The target is a bacterial ABC transporter domain-containing protein.

Target sequence: MALNTKRRGNEPLFNMTVKENIMLDDEFTQEEFMKAVKKAKVDKFIGLLDEGYDTVVGERGSKLSDGQRQRVAIARALIRKPKILILDEATSGVDSQTEEEIFDELKEYEMTLIIISHRLSTIRKADKVILLKDGEIRGEGAHEELLKNSPIYREIIESQLVV

Starting binder sequence: SEEELLEAWRQQPAIVQVFIGPGHLGIFDPDDVEFVPPPSEREGLSPEEQRRIREYRFEEILEVARRILEKLNQ

In silico complex, binder last:
């Protein structure tokens, strides 16, 4: 029953409450829970749900919007106080202002963030940017250096500006 | 096949952004990592295929993270 518990956070949301999806089989204080949901901005939408944090979200979180599911998943990760947090297109369904607020909260944590995203707002602020393709590093450096030195990187960034 | 799906995923470019935190002391422990995967609903993929892709993507990004940490000690 406890097998693979370290990897359950990588799974989609379960047909359980919002609170249960964040805590899973672990116990956290109310202060720890509220800190995580505020940092992930779950508190910004929870009042729209009839049962609040006790709302059952459906299979794979089907009753939540994409951005709501993503914020619950971020809270699930944050409550565990990782030293390294990997966000793999984890805010694609979140509006840009809320995403910026989440990012600002995450930068206040004592952890390293690894974000996979094409959004210029975070790319320009990163300590290091890495272009990964075919399992290989194709470029590495600050955003401005890659713009100068990598035609592939320029093409990717330019396609994002047009969209 | 699973191998074809993994290869297609690896062929897509990813922009990996690193924000180095103050609590990073150079010792890498996979148990200190939390991963928030991309949305599970991808066109043409079963839930099982998406799970396997999440796992391989996590492992690849974890290796990138390890390399970044090694450079902090140089």
């Amino acid at each position: 029953m406890a097998l693979n518990t370290k990897r359950r956070g990588n799974e989609p949301l379960f047909n359980m409450t919002v609170k249960e999806n964040i805590m899973l089989d672990d116990e956290f204080t109310q202060e720890e829970f509220m800190k995580a949901v505020k940092k992930a901005k779950v508190d910004k939408f929870i009042g729209l749900l009839d049962e609040g944090y006790d709302t059952v979200v459906g299979e794979r979180g089907s009753k939540l919007s994409d951005g709501q599911r993503q914020r619950v998943a971020i809270a699930r990760a944050l409550i565990r106080k990782p030293k390294i947090l990997i966000l793999d297109e984890a805010t694609s369904g979140v509006d840009s202002q809320t995403e910026e607020e989440i990012f600002d909260e995450l930068k206040e944590y004592e952890m390293t963030l690894i974000i996979i995203s094409h959004r210029l707002s975070t790319i320009r602020k990163a300590d290091k940017v890495i272009l990964l393709k075919d399992g290989e590093i194709r470029g590495e450096g600050a955003h401005e250096e890659l713009l100068k030195n990598s035609p592939i990187y320029r093409e990717i960034i330019e396609s994002q500006l047009v969209v | 096949s699973e191998e074809e799906l993994l290869e297609a995923w690896r062929q897509q470019p990813a922009i990996v952004q690193v924000f180095i935190g103050p609590g990073h002391l150079g010792i890498f422990d996979p148990d200190d990592v939390e991963f928030v995967p991309p949305p599970s609903e991808r066109e043409g993929l079963s839930p099982e295929e998406q799970r396997r892709i999440r796992e391989y993507r996590f492992e690849e990004i974890l290796e990138v993270a390890r390399r970044i940490l090694e450079k902090l000690n140089q």

All structures and binding effects described here are predicted by computation, and none has been measured in a laboratory.

The first variant combines V18A and L69A. Val18, in the binder's first strand, makes backbone hydrogen bonds with the target's Asp127 and Lys128, while Leu69, in its second helix, grazes the target's Ile84. The pair is predicted to impair binding. Ala18 keeps the backbone bonds, but Ala69 loses contact, and the binder's Ile15 loses its bond to the target's Ser117. Removing hydrophobic bulk may loosen the fit, and the starting design remains the best so far.

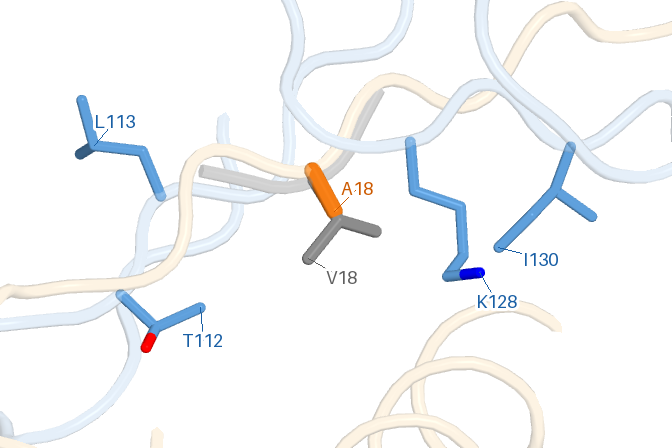
V18A near the target's Lys128 and Ile130, with the old side chain gray, the new one orange and target residues blue. In every panel, a dashed line is a polar contact in that particular model; the text counts only contacts that most of the models share.

Next come P22M and V36P. The binder's loop residue Pro22 rests against the target's Glu110. Val36, in the second strand, packs against the target's Ala73, Ile74, Leu87 and Ala90 and pairs with the backbone of Ile86 and Asp88. Predicted binding is essentially unchanged, so neither edit is kept. Met22 only brushes Glu110. Pro36 loses the backbone bonds, but new packing against the target's Ala77 and Leu85 may compensate.

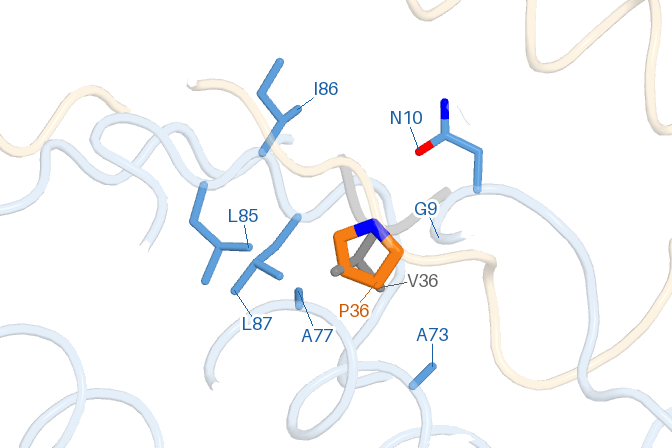
V36P beside the target's Ala73, Ala77, Leu85 and Leu87.

V18I revisits the binder position paired with the target's Asp127 and Lys128. It comes with E34P, where the second-strand glutamate touches the target's Ala77, Arg80 and Pro82 and bonds to the backbone of Ile84 and Ile86. The calculation strongly disfavors this variant. Ile18 keeps its bonds, whereas Pro34 loses Arg80 and the Ile84 bond, and the binder's Asp32 releases the target's Lys83. Proline has no amide hydrogen to donate and plausibly frays the pairing here, though its effect is not isolated.

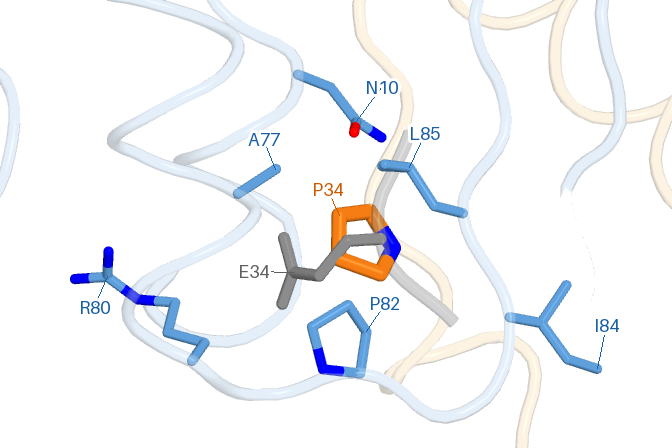
E34P with the target's Arg80, Pro82 and Ile84.

Another variant carries F19Y and D32E. The binder's Phe19 sits among the target's Phe103, Leu113, Ile115, Thr122, Lys125 and Ala126, and its loop residue Asp32 pairs with the backbone of the target's Lys83 and Ile84. These edits are predicted to be tolerated, without gain, and are set aside. Tyr19 retains most of the packing and hydrogen-bonds to Thr122, while Glu32 keeps the same contacts. The pocket appears to accept either aromatic ring.

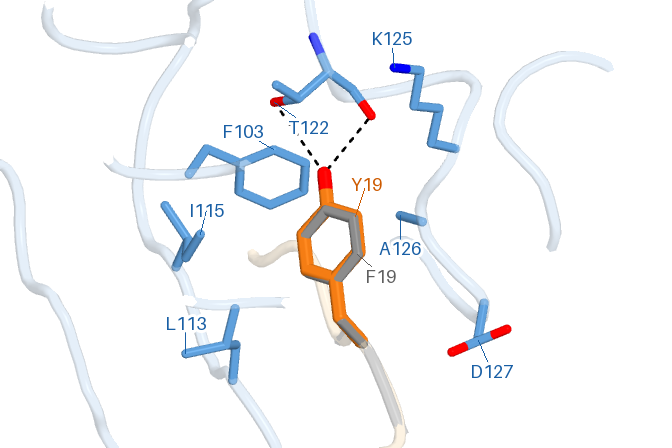
F19Y among the target's Phe103, Leu113, Ile115 and Thr122.

F35V shrinks a second-strand residue lying against the target's Asn10, Ile86 and Asp88, and R67M replaces a helical arginine that skims the target's Ile137. No appreciable change in affinity is expected, and the starting design stays. Val35 touches only Ile86, and Met67 remains peripheral. A new contact between the binder's Pro39 and the target's Gln70 may offset the lost ring.

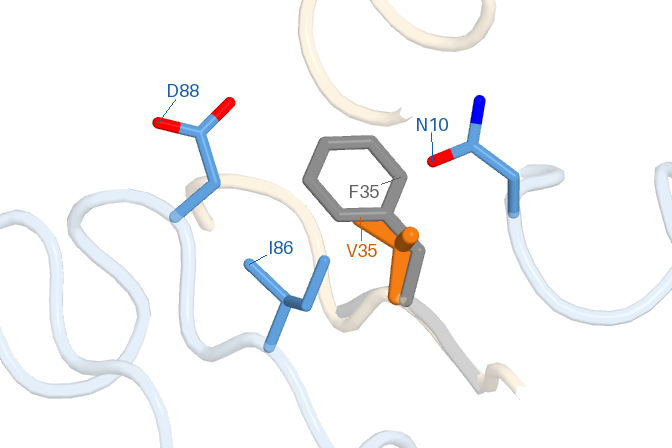
F35V near the target's Asn10, Ile86 and Asp88.

R51K and L69Y both fall in the binder's second helix, where Arg51 forms a salt bridge with the target's Glu11 and Leu69 just reaches its Ile84. The calculation is indifferent, and neither is retained. Lys51 preserves the bridge, as suits another positive side chain, and Tyr69 packs more fully against Ile84 to no evident benefit.

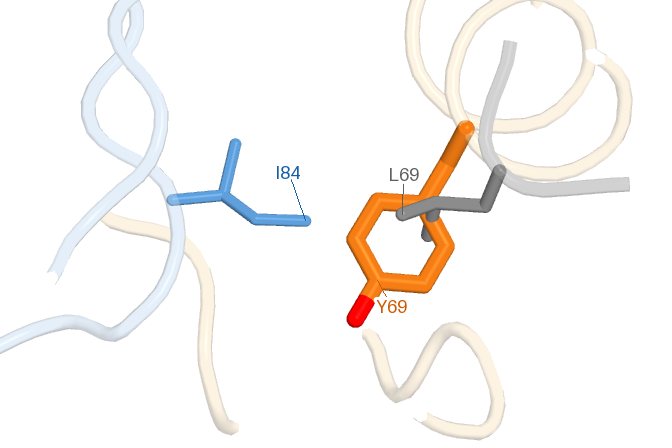
L69Y beside the target's Ile84.

In the same helix, E60W and A65E replace residues in glancing contact with the target's Gly135 and Ile114, respectively. Together they are predicted to be severely damaging. Neither new side chain holds a steady target contact, and the binder's Gln17 loses its bond to the target's Ser117. These changes explain little of so large an effect, though a charge near hydrophobic Ile114 could be costly.

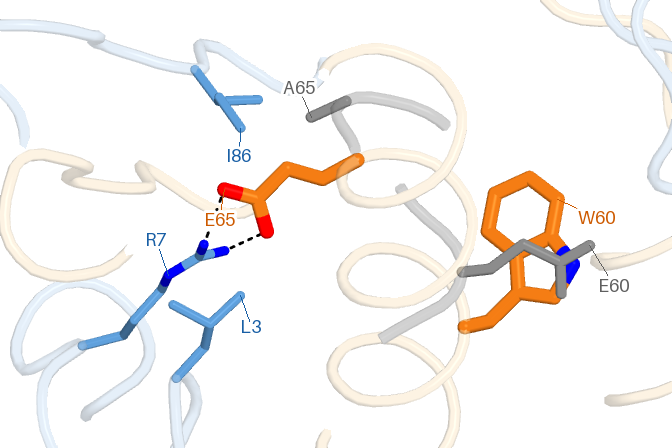
E60W and A65E, with the old binder laid onto the new pose, and the target's Leu3, Arg7 and Ile86.

Q17N and F35Y alter one residue in each binder strand. Gln17 pairs with the target's Ile115, and its side chain hydrogen-bonds to Ser117, Thr122 and Ile123. Phe35 lies against the target's Asn10, Ile86 and Asp88. Predicted binding is improved, making this the best design so far, and both edits carry forward. The shorter Asn17 bonds to the backbone of Ile115 and Ser117 and adds packing against Ile115 and Ala126. Tyr35 keeps the ring contacts while its hydroxyl bonds to Asp88. Either polar adjustment could account for the gain.

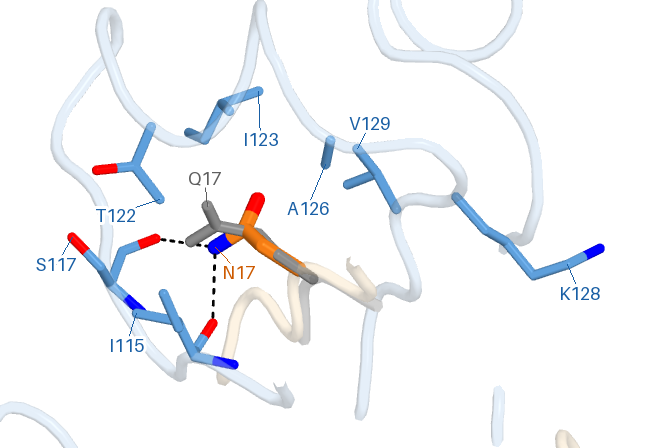
Q17N among the target's Ile115, Ser117, Thr122 and Ala126.

On this new background, N17E changes the residue bonded to the target's Ile115 and Ser117, and Y35F removes the hydroxyl bonded to its Asp88. The variant is expected to reduce affinity and is dropped. Glu17 trades the side-chain bonds to the target's backbone for one to Thr122, and Phe35 cannot hydrogen-bond to Asp88. A carboxylate cannot donate to backbone carbonyls as an amide can, which may contribute.

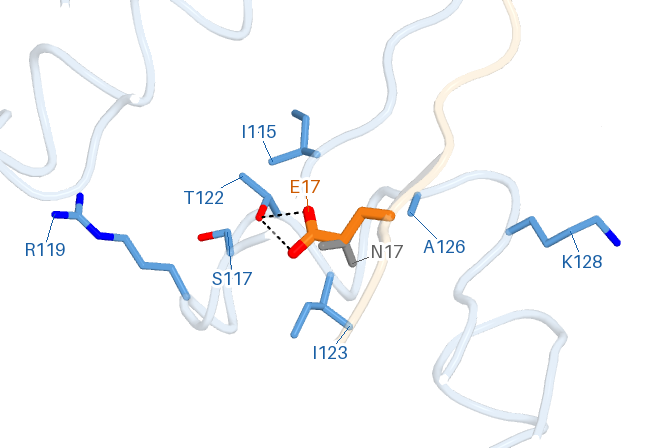
N17E near the target's Ile115, Ser117 and Thr122.

V16A trims a first-strand residue paired with the target's Ile130, while P30A replaces a loop proline whose backbone bonds to the target's Arg7. Predicted binding is sharply reduced. Ala16 keeps the strand pairing, but Ala30 has no steady contact. Alanine may leave the hydrophobic surface beside position 16 poorly covered, or the loop may miss proline's rigidity.

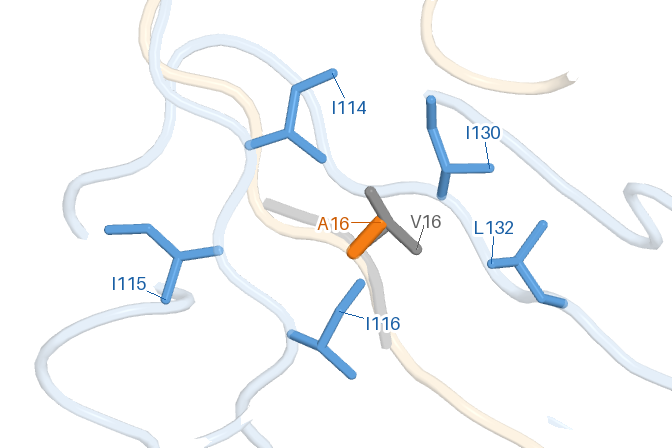
V16A facing the target's Ile114, Ile116, Ile130 and Leu132.

A14I enlarges a first-strand residue that meets the target's Leu132 only through the backbone, and N17Q restores glutamine where asparagine bonds to the target's Ile115 and Ser117. The combination is predicted to be neutral and is not adopted. Ile14 adds packing against Leu132, and Gln17 bonds to Thr122 and Ile123. Since Tyr35 is still present, it may explain the earlier gain, unless Ile14 masks a cost of glutamine.

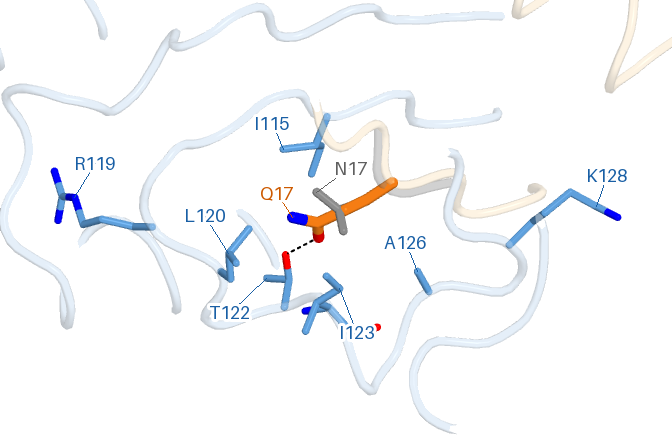
N17Q with the target's Ile115, Thr122 and Ile123.

The next pair is A14H and V16L, at binder positions held by backbone bonds to the target's Leu132 and Ile130, respectively. It is predicted to be advantageous, and both edits join the best design so far. His14 simply keeps its backbone bond, whereas Leu16 now packs against the target's Ile114, Ile116, Ile130 and Leu132. Better filling of this hydrophobic patch is the likeliest reason, although leucine is not tested alone.

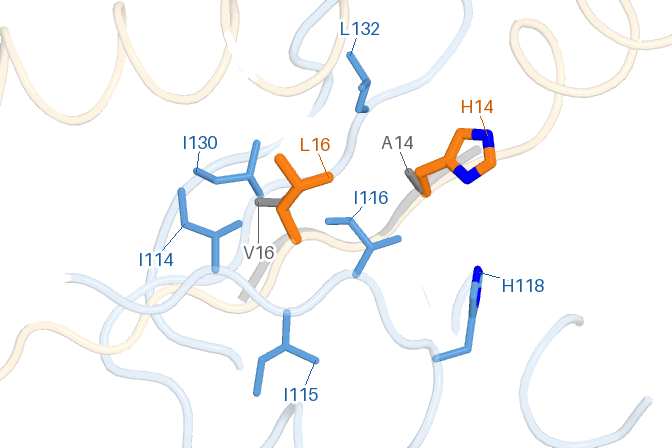
V16L and A14H with the target's Ile114, Ile116, Ile130 and Leu132.

R10H and K71A each replace a positive binder residue. Arg10, in the first helix, packs against the target's Asp134 and bonds to its backbone, while Lys71, in the second, forms a salt bridge with the target's Glu140. The calculation disfavors the pair. His10 keeps those contacts and adds a bond to the target's Gly135, but Ala71 loses the bridge. Less positive charge beside these acidic residues is a plausible cause.

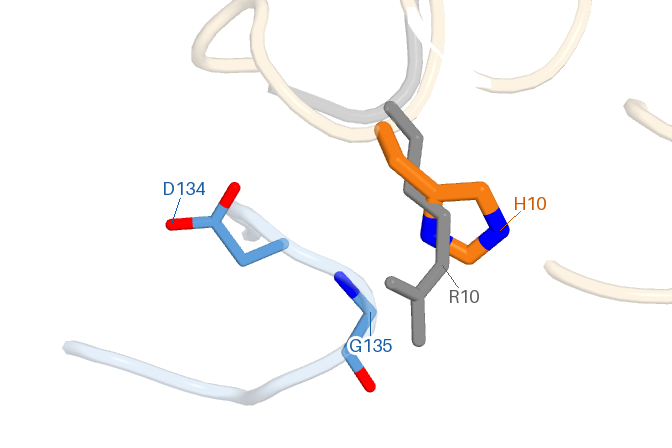
R10H beside the target's Asp134 and Gly135.

With I20L and V64A, the binder residues replaced are a strand isoleucine against the target's Asp127 and a helical valine against its Leu132 and Ile137. Predicted binding holds steady, and neither edit is kept. Leu20 and Ala64 retain the same partners, suggesting some freedom in side-chain shape at both sites.

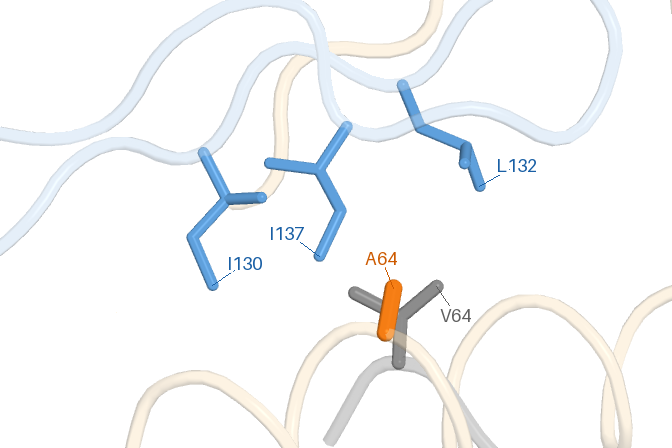
V64A near the target's Ile130, Leu132 and Ile137.

H14V and N17H return to the binder's first strand, where His14 pairs with the target's Leu132 and Asn17 nestles among its Ile115, Thr122, Ile123 and Ala126. They are predicted to impair binding greatly. Val14 adds packing against Leu132. His17 makes several hydrogen bonds but no longer packs against Ile115 or Ala126, and the binder's Lys71 loses its bridge to the target's Glu140. Because the similar Ile14 was tolerated, a poor fit of the rigid ring at position 17 seems the likelier cause.

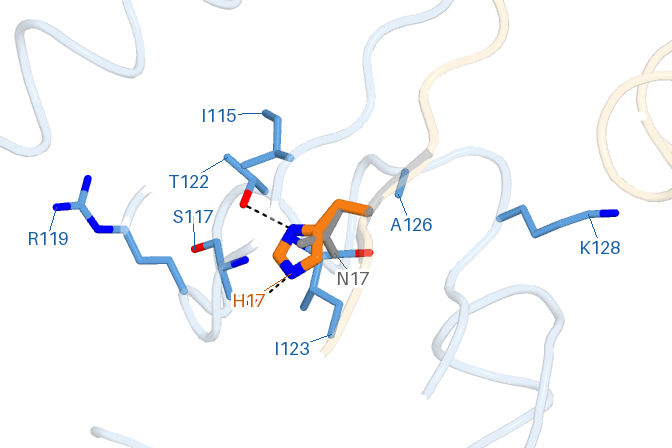
N17H among the target's Ile115, Ser117, Thr122 and Ala126.

F19A removes the binder ring lodged among the target's Leu113, Ile115, Thr122, Lys125 and Ala126, and L72Y enlarges a helical residue that grazes the target's Lys128. This variant is predicted to be highly damaging. No reliable bound arrangement emerges, so new contacts cannot be assigned. An emptied aromatic pocket is a reasonable explanation, but Tyr72 may also contribute.

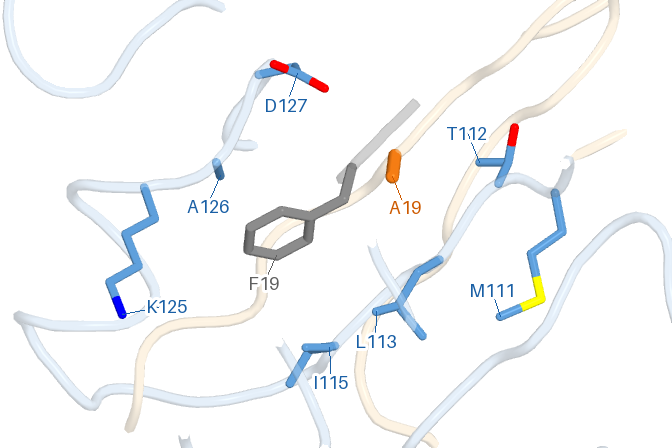
F19A, laid onto the earlier design's pose, with the target's Leu113, Ile115 and Ala126.

G26P changes a binder loop residue with no steady target contact, and E34Q neutralizes the glutamate beside the target's Ala77, Arg80 and Pro82. The calculation shows no preference, so both are left behind. Pro26 brushes the target's Thr112, and Gln34 preserves the packing and backbone bonds. Negative charge seems dispensable here, despite the nearby arginine.

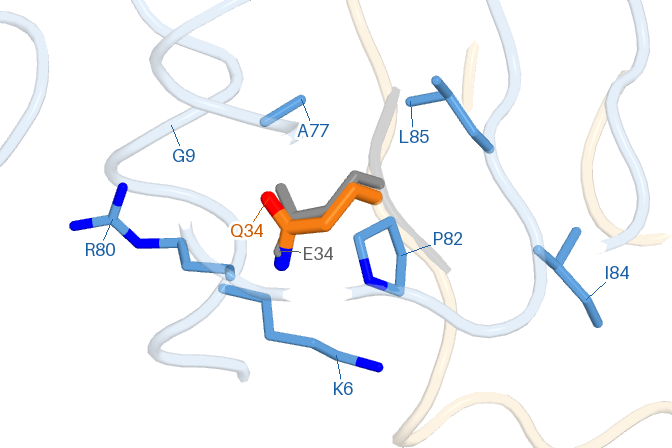
E34Q with the target's Ala77, Arg80, Pro82 and Ile84.

E34Q, at that same site by the target's Arg80, is then paired with S40N, in a binder loop where serine has no lasting target contact. Predicted binding is again unchanged, and neither is adopted. Gln34 holds its contacts, while Asn40 reaches the target's Pro12, apparently too minor an addition to matter.

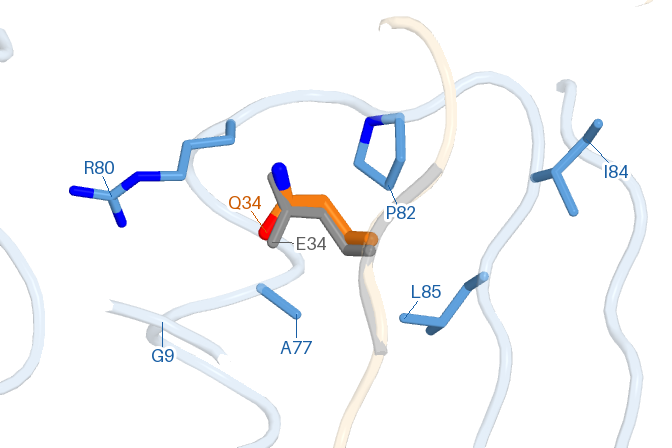
E34Q near the target's Arg80, Pro82 and Leu85.

S40N, replacing that unengaged serine, also appears with D32Q, where the binder's aspartate pairs with the target's Lys83 and Ile84. The edits are predicted to be tolerated but bring no advantage. Asn40 scarcely reaches the target's Pro12, and Gln32 keeps the existing contacts. As with Glu32 earlier, the backbone seems to do the work.

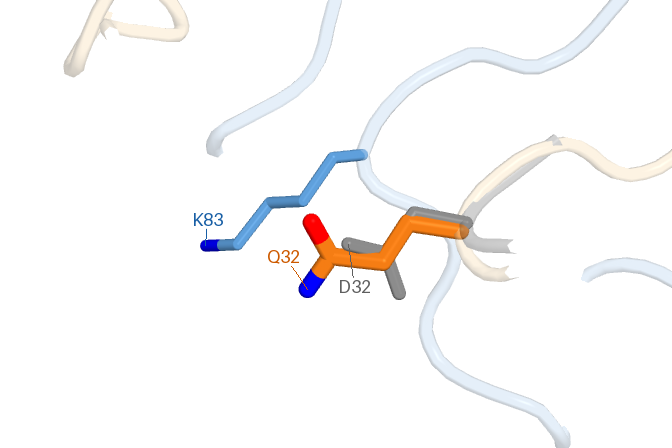
D32Q beside the target's Lys83.

The best design overall carries A14H, V16L, Q17N and F35Y. It has a confidently modelled interface and is predicted to bind better than the starting design.

Final binder sequence: SEEELLEAWRQQPHILNVFIGPGHLGIFDPDDVEYVPPPSEREGLSPEEQRRIREYRFEEILEVARRILEKLNQ

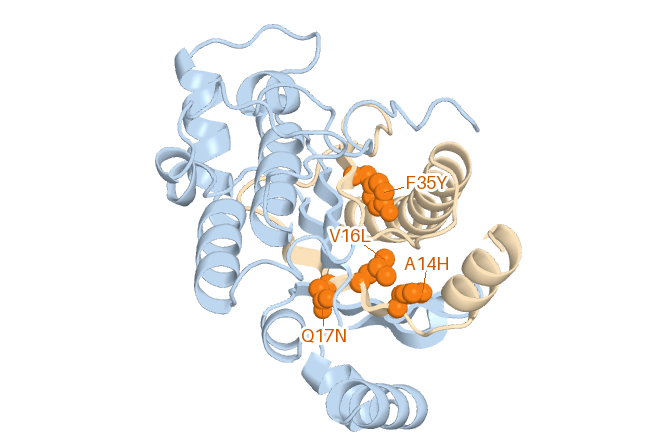
The whole final complex, with the target pale blue, the binder pale orange and side chains that differ from the start as orange spheres.

The predictions favor a binder whose strands pair with the target's exposed backbone, with binder positions 14 to 20 running alongside the target's Leu113 to Ser117 and Asp127 to Leu132, and positions 32 to 36 along its Lys83 to Asp88. They favor leucine at binder position 16 against the target's hydrophobic patch, an amide at 17, an aromatic ring at 19, and tyrosine at 35 to bond with the target's Asp88. Positive residues at binder positions 10, 51 and 71 suit the target's Asp134, Glu11 and Glu140, while positions 32 and 34 need no negative charge.

The calculations argue against alanine at binder positions 16, 18 and 19, glutamate or histidine at 17, proline at 34, and tryptophan at 60 combined with glutamate at 65. Because every variant carries paired edits, these preferences are inferences about individual residues.